# Side-chain replacements in a nanobody against a stress-response A/B barrel protein

The target was a stress-response A/B barrel domain-containing protein from Actinomycetes.

Target sequence: MTIRHIVLFKLKSGIEPDDPRVLSAMAMSRSHGKHIDEIQEWWAGPDVSRRDISYDFAVEGVFADMDAVARYAVHAHHQQGVALWRELATWVVVDLDERFAAQETD

Starting nanobody, numbered sequentially: QVQLQESGGGLVQPGGSLRLSCAASGSLSSNYYMGWYRQVPGKERELVATISSGGSTSFADSARGRFTISRGNAKNTVYLQMNNLKPEDTAVYYCWSFDMDTFTELTWGQGTQVTVSS

The two are predicted to dock like this:
Amino acid sequence: MTIRHIVLFKLKSGIEPDDPRVLSAMAMSRSHGKHIDEIQEWWAGPDVSRRDISYDFAVEGVFADMDAVARYAVHAHHQQGVALWRELATWVVVDLDERFAAQETD
Amino acid sequence: QVQLQESGGGLVQPGGSLRLSCAASGSLSSNYYMGWYRQVPGKERELVATISSGGSTSFADSARGRFTISRGNAKNTVYLQMNNLKPEDTAVYYCWSFDMDTFTELTWGQGTQVTVSS
Repeated sequence: MTIRHIVLFKLKSGIEPDDPRVLSAMAMSRSHGKHIDEIQEWWAGPDVSRRDISYDFAVEGVFADMDAVARYAVHAHHQQGVALWRELATWVVVDLDERFAAQETD
Repeated sequence: QVQLQESGGGLVQPGGSLRLSCAASGSLSSNYYMGWYRQVPGKERELVATISSGGSTSFADSARGRFTISRGNAKNTVYLQMNNLKPEDTAVYYCWSFDMDTFTELTWGQGTQVTVSS
């Protein structure tokens, strides 16, 4: 079952989007697509809306199955990103069946 | 918090076999991966094998066909059976676990030395 993996990051109180540590974490996350073979498609970018309900950064990837997601998660390059984000943000995750991403109905 | 303890490392001749064990204690989630990394001093760590709580496995190319990974029924123990060992398999082998429900950092064991004499 092909998986669309989505993570939303929320910066902790007192941390600004232009903090050099945040910029480094975002760059590291964006680079995962080039360094982790399990990733079939990769997108990463900051929120532009800046609403109270909005998160601050998101990543999105396509994987062959949940085992591929797990190999990505434990990959050394991904773990470097986790270490950077741990001090800066909390996050939430959803893993979707990619077949639903192409559906015309809800 | 989960704690991991490796055992089974040692000195072996080329072509020999070793069985590494990793016992997990504490709060291991129902949705986890466990596995093995290895590291030669001065080199980057290498992912060797993974096993899911459901029994799915994967292997690095260097280990495929020679190593197997399995799970014991009791105490959340994971085994790495290493056959036809070569000098390049000499490394510290680290057990690790990953909680899919929290999706954060790996938990690491202390490591066990495997030495394959030339």

All structures and outcomes described here were computational predictions, and none was measured experimentally.

## Step 1. Position 106

Replacing leucine 106 with threonine in the binder's CDR3 was predicted to weaken binding greatly. Leucine had rested against target Val74 and Gln79, with a backbone hydrogen bond to Gln79. With the shorter, more polar threonine, the nanobody could not be placed reliably, and leucine was retained.

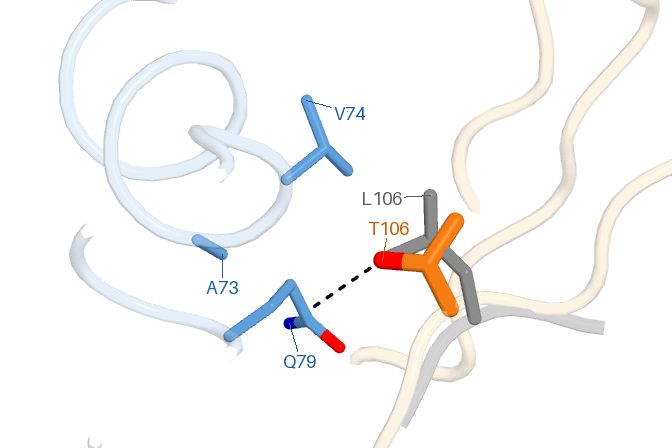
Leucine 106 to threonine, with the old side chain gray, the new one orange and target Ala73, Val74 and Gln79 blue. The close-ups each come from a single predicted structure, whose polar contacts are dashed; a bond that most other predictions lack is treated as absent in the text.

## Step 2. Position 103

Changing CDR3 phenylalanine 103 to leucine had a strongly negative predicted effect. The ring had contacted target strand residues His5 and Val93 and helical residues Val69, Tyr72 and Ala73, while the backbone hydrogen-bonded to target Trp91. Leucine gave no dependable binding arrangement, suggesting that hydrophobicity alone was insufficient here.

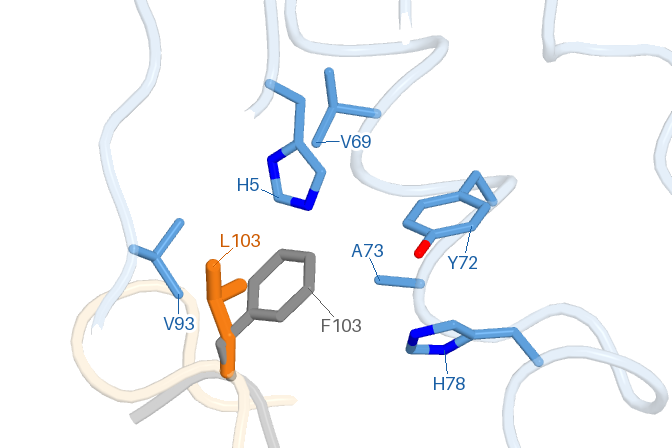
Phenylalanine 103 to leucine, among target His5, Val69, Tyr72, Ala73, His78 and Val93.

## Step 3. Position 106

The binder replacement of leucine 106 to phenylalanine was predicted to destabilize the complex severely. No trustworthy geometry emerged. The site beside target Val74 and Gln79 may have suited a branched aliphatic group better than a rigid ring.

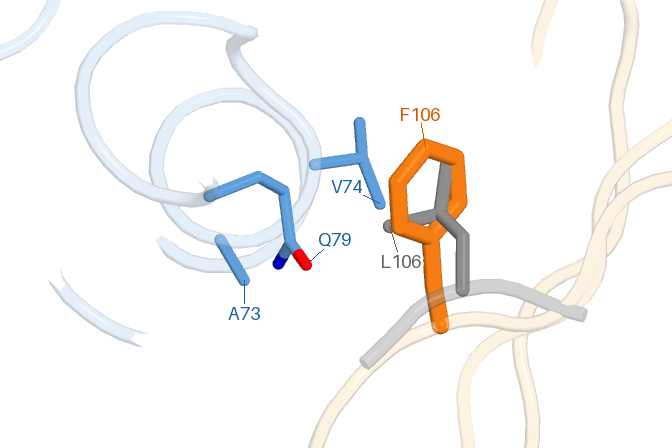
Leucine 106 to phenylalanine, beside target Ala73, Val74 and Gln79.

## Step 4. Position 102

Changing CDR3 threonine 102 to lysine had a strongly positive predicted effect, and the variant became the best design so far. Both residues only grazed target Trp91. Lysine added length and positive charge but formed no salt bridge with the target, so the contacts did not explain the gain.

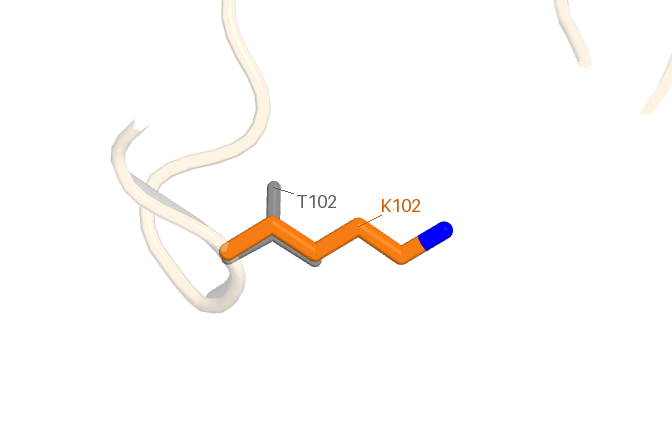
Threonine 102 to lysine, with no target residue near enough to be drawn.

## Step 5. Position 96

In the design carrying Lys102, CDR3 tryptophan 96 to leucine was predicted to weaken binding sharply. The indole had lain against target Val74, and without it the nanobody's placement became uncertain. Leucine probably offered too little surface to cover that valine or support the loop.

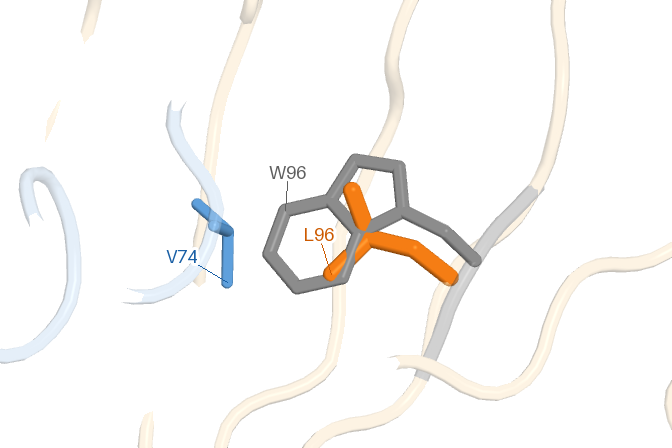
Tryptophan 96 to leucine, next to target Val74.

## Step 6. Position 104

For CDR3 threonine 104 to tyrosine, the predicted effect was large and negative. Threonine's backbone hydrogen bond to target Gln79 disappeared, while tyrosine hydrogen-bonded to target His5 and lay against both His5 and Val93. Binder Phe103 lost contact with target His5 and Val69, and binder Met100 with target Ala70, although binder Tyr33 gained a hydrogen bond to the target Met66 backbone. The new ring seemed to compete with Phe103 for space.

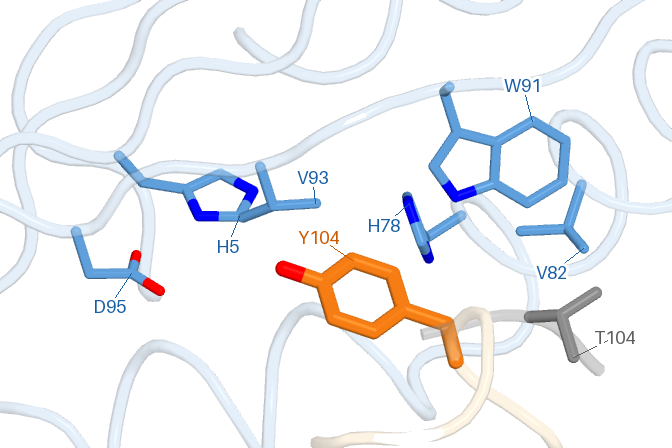
Threonine 104 to tyrosine, with target His5, His78, Val82, Trp91, Val93 and Asp95.

## Step 7. Position 103

Converting binder phenylalanine 103 to valine was predicted to destabilize the complex greatly. Valine touched only target Trp91, forfeiting the backbone hydrogen bond to it and all of the ring's contacts. It was presumably too short to reach between the target's helix and strands.

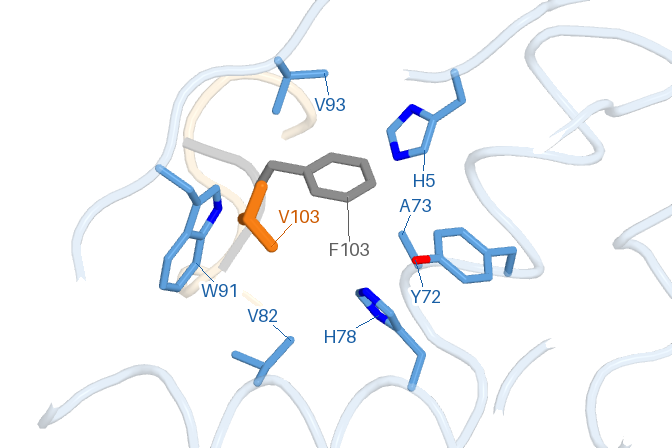
Phenylalanine 103 to valine, with target residues including His5, Tyr72, Trp91 and Val93.

## Step 8. Position 106

Binder leucine 106 to tyrosine had a markedly negative predicted effect. Leucine's fit against target Val74 and Gln79 gave way to an unresolved binding mode. As with phenylalanine, an aromatic ring appeared to be a poor shape for this site.

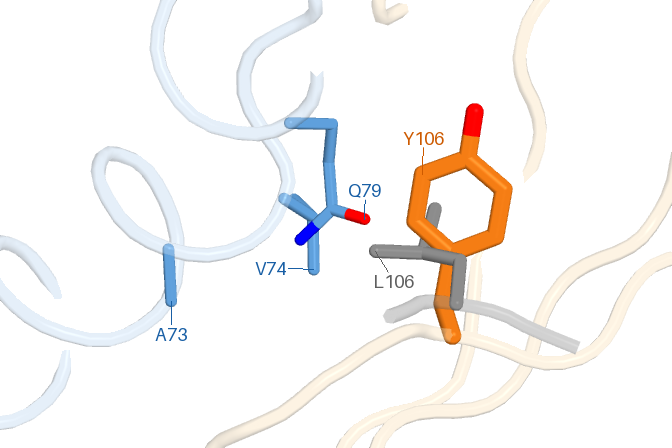
Leucine 106 to tyrosine, near target Ala73, Val74 and Gln79.

## Step 9. Position 50

In CDR2, threonine 50 to serine was predicted to weaken binding substantially. Threonine had only brushed target Arg71, and serine made no consistent target contact. So marginal a contact hardly explained the loss, though the missing methyl group may have supported neighboring binder residues.

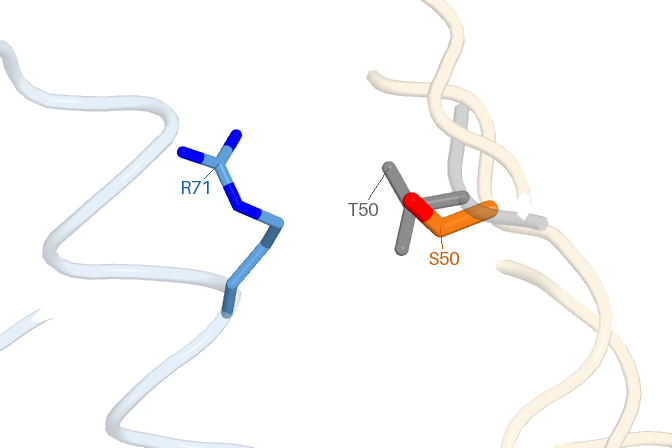
Threonine 50 to serine, beside target Arg71.

## Step 10. Position 105

In CDR3, glutamate 105 to aspartate was predicted to strengthen binding, and it joined Lys102 in the best design so far. Glutamate had formed a salt bridge with target Arg86 and lain along target Val82 and Arg86. Aspartate kept only the salt bridge. The shorter acid may have paired the same charges at a lower cost in flexibility.

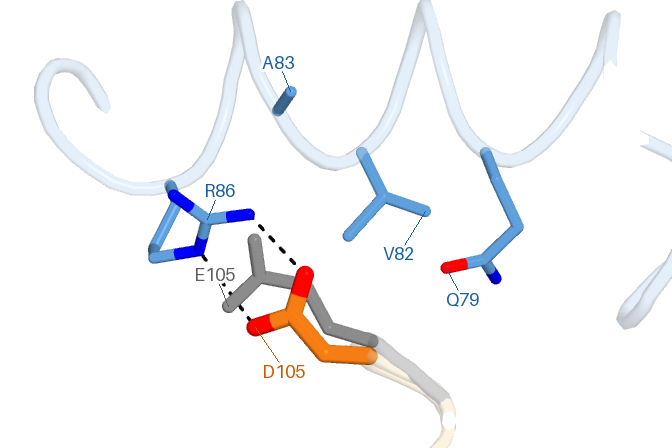
Glutamate 105 to aspartate, with target Gln79, Val82, Ala83 and Arg86.

## Step 11. Position 98

Changing CDR3 phenylalanine 98 to leucine was predicted to destabilize the complex markedly. The ring had covered target Ala73 and Val74, whereas leucine met Ala70 and Val74. Binder Tyr33 gained hydrogen bonds to the target backbone at Met66 and Asp67, but binder Ser58 left target Arg71. Binder Phe103 also lost its backbone hydrogen bond to target Trp91 and its contact with Val93, suggesting a shift across the interface.

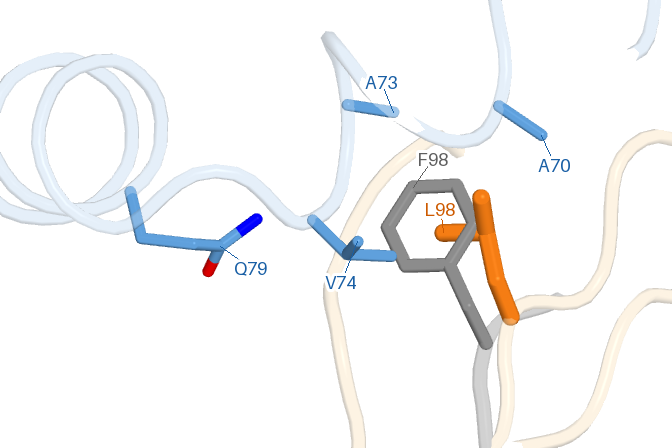
Phenylalanine 98 to leucine, with target Ala70, Ala73, Val74 and Gln79.

## Step 12. Position 98

The predicted effect of binder phenylalanine 98 to valine was strongly negative. Valine reached target Val74 but not Ala73. Binder Tyr33 gained a hydrogen bond to the target Met66 backbone, and binder Thr104 met target Val82. However, binder Leu47 and Ser58 separated from target Val74 and Arg71, respectively, and binder Phe103 again lost its bond to target Trp91. Both replacements implied that the ring at 98 helped position the nanobody.

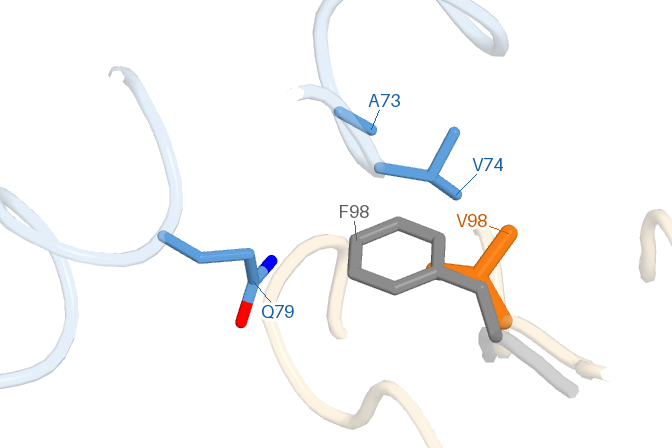
Phenylalanine 98 to valine, beside target Ala73, Val74 and Gln79.

## Step 13. Position 106

Switching binder leucine 106 to asparagine was predicted to weaken binding severely. No reliable complex was obtained. Asparagine resembles leucine in size, so its polar amide was probably a poor partner for target Val74.

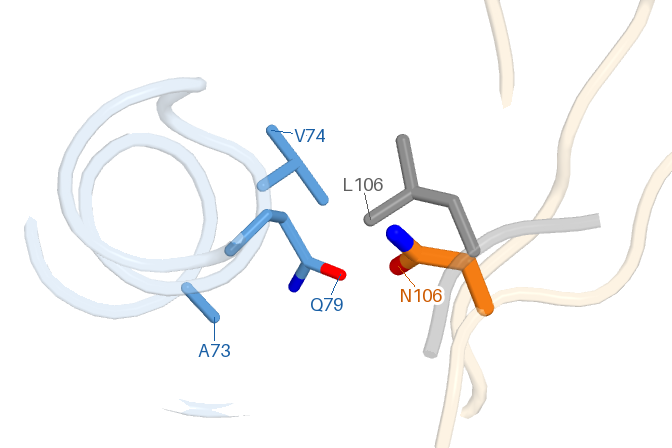
Leucine 106 to asparagine, with target Ala73, Val74 and Gln79.

## Step 14. Position 104

Binder threonine 104 to serine was predicted to stabilize the complex and was carried forward with Lys102 and Asp105. Serine gave up contact with target Trp91 but, unlike tyrosine, preserved the backbone hydrogen bond to target Gln79. Binder framework residue Arg45 gained contact with target Ala76. A smaller side chain may have let the loop settle more comfortably.

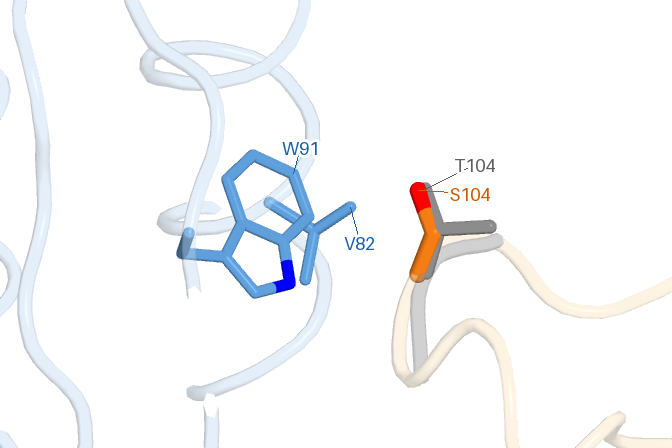
Threonine 104 to serine, near target Val82 and Trp91.

## Step 15. Position 103

Changing binder phenylalanine 103 to tryptophan had a large negative predicted effect. In the best design so far, phenylalanine also touched target His78. Tryptophan lost that contact but kept the others, including the backbone hydrogen bond to target Trp91. This small difference did not readily explain the penalty, though the bulkier indole may have strained the fit.

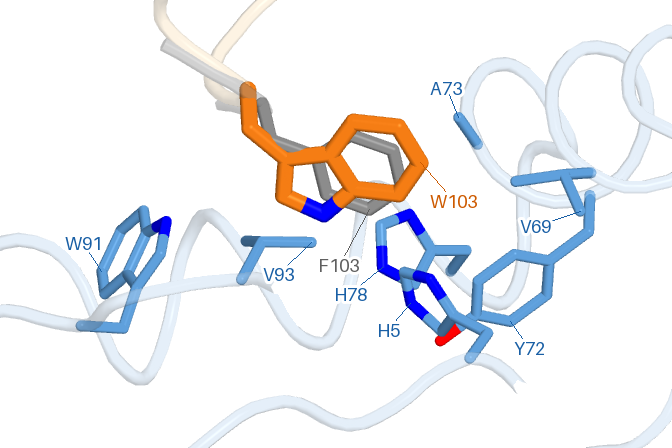
Phenylalanine 103 to tryptophan, among target residues including His5, Tyr72, His78 and Trp91.

## Step 16. Position 33

In CDR1, tyrosine 33 to aspartate was predicted to weaken binding greatly. Tyrosine had hydrogen-bonded to target Asp67 and leaned against Asp67 and Ala70, whereas aspartate merely skimmed Ala70. Binder Ser104 and Leu106 lost their backbone hydrogen bonds to target Gln79, and binder Ser58 parted from target Arg71. Loss of the ring and repulsion from target Asp67 were both plausible causes.

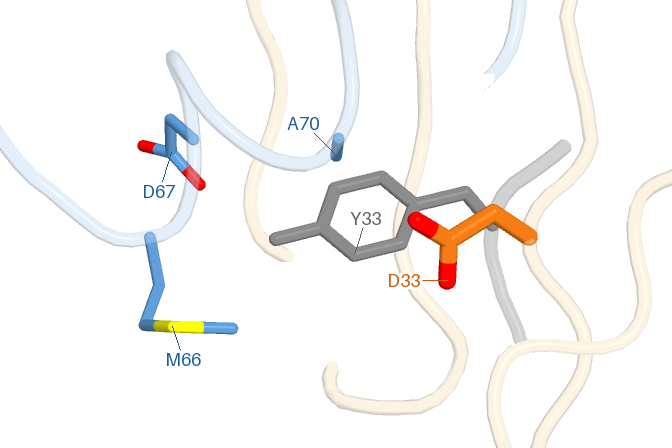
Tyrosine 33 to aspartate, with target Met66, Asp67 and Ala70.

## Step 17. Position 56

The CDR2 replacement of serine 56 to threonine was predicted to destabilize the complex. A hydrogen bond to target Asp67 became a simple contact, perhaps because the added methyl group reoriented the hydroxyl. Binder Tyr37 gained a hydrogen bond to the target Ala76 backbone, but binder Arg45 lost contact with that alanine, and binder Leu47 and Ser58 with target Arg71.

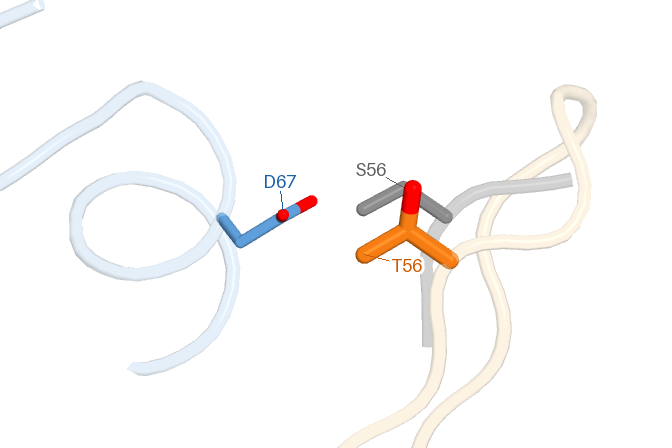
Serine 56 to threonine, next to target Asp67.

## The final design and the target's preferences

The best design overall combined threonine 102 to lysine, glutamate 105 to aspartate and threonine 104 to serine. Together, these were predicted to strengthen binding greatly over the start, with a confidently modelled interface.

Final nanobody: QVQLQESGGGLVQPGGSLRLSCAASGSLSSNYYMGWYRQVPGKERELVATISSGGSTSFADSARGRFTISRGNAKNTVYLQMNNLKPEDTAVYYCWSFDMDKFSDLTWGQGTQVTVSS

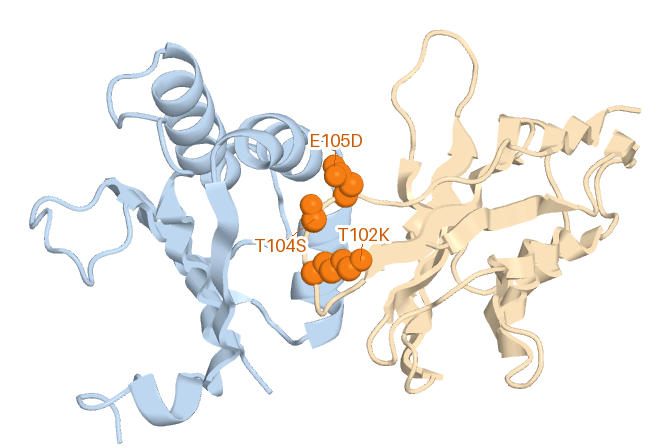
The whole final complex, with the target pale blue, the binder pale orange and side chains differing from the start as orange spheres.

The predictions favored a closely fitted hydrophobic CDR3. Binder Phe103 bridged the target's helix and strands, where leucine, valine and tryptophan all fared far worse. Binder Trp96, Phe98 and Leu106 clustered around target Val74, with aromatic rings preferred at 96 and 98, and leucine preferred over polar or aromatic residues at 106.

Around this core, the predictions favored binder Tyr33 and Ser56 as hydrogen-bond partners for target Asp67, a short acid at 105 for target Arg86, and a small residue at 104 that preserved the backbone bond to target Gln79. Binder Lys102 and Thr50 were also preferred, for reasons the contacts did not reveal. The changes predicted to be worth avoiding were an acid facing target Asp67, bulk at binder position 104 and reshaping of the hydrophobic core.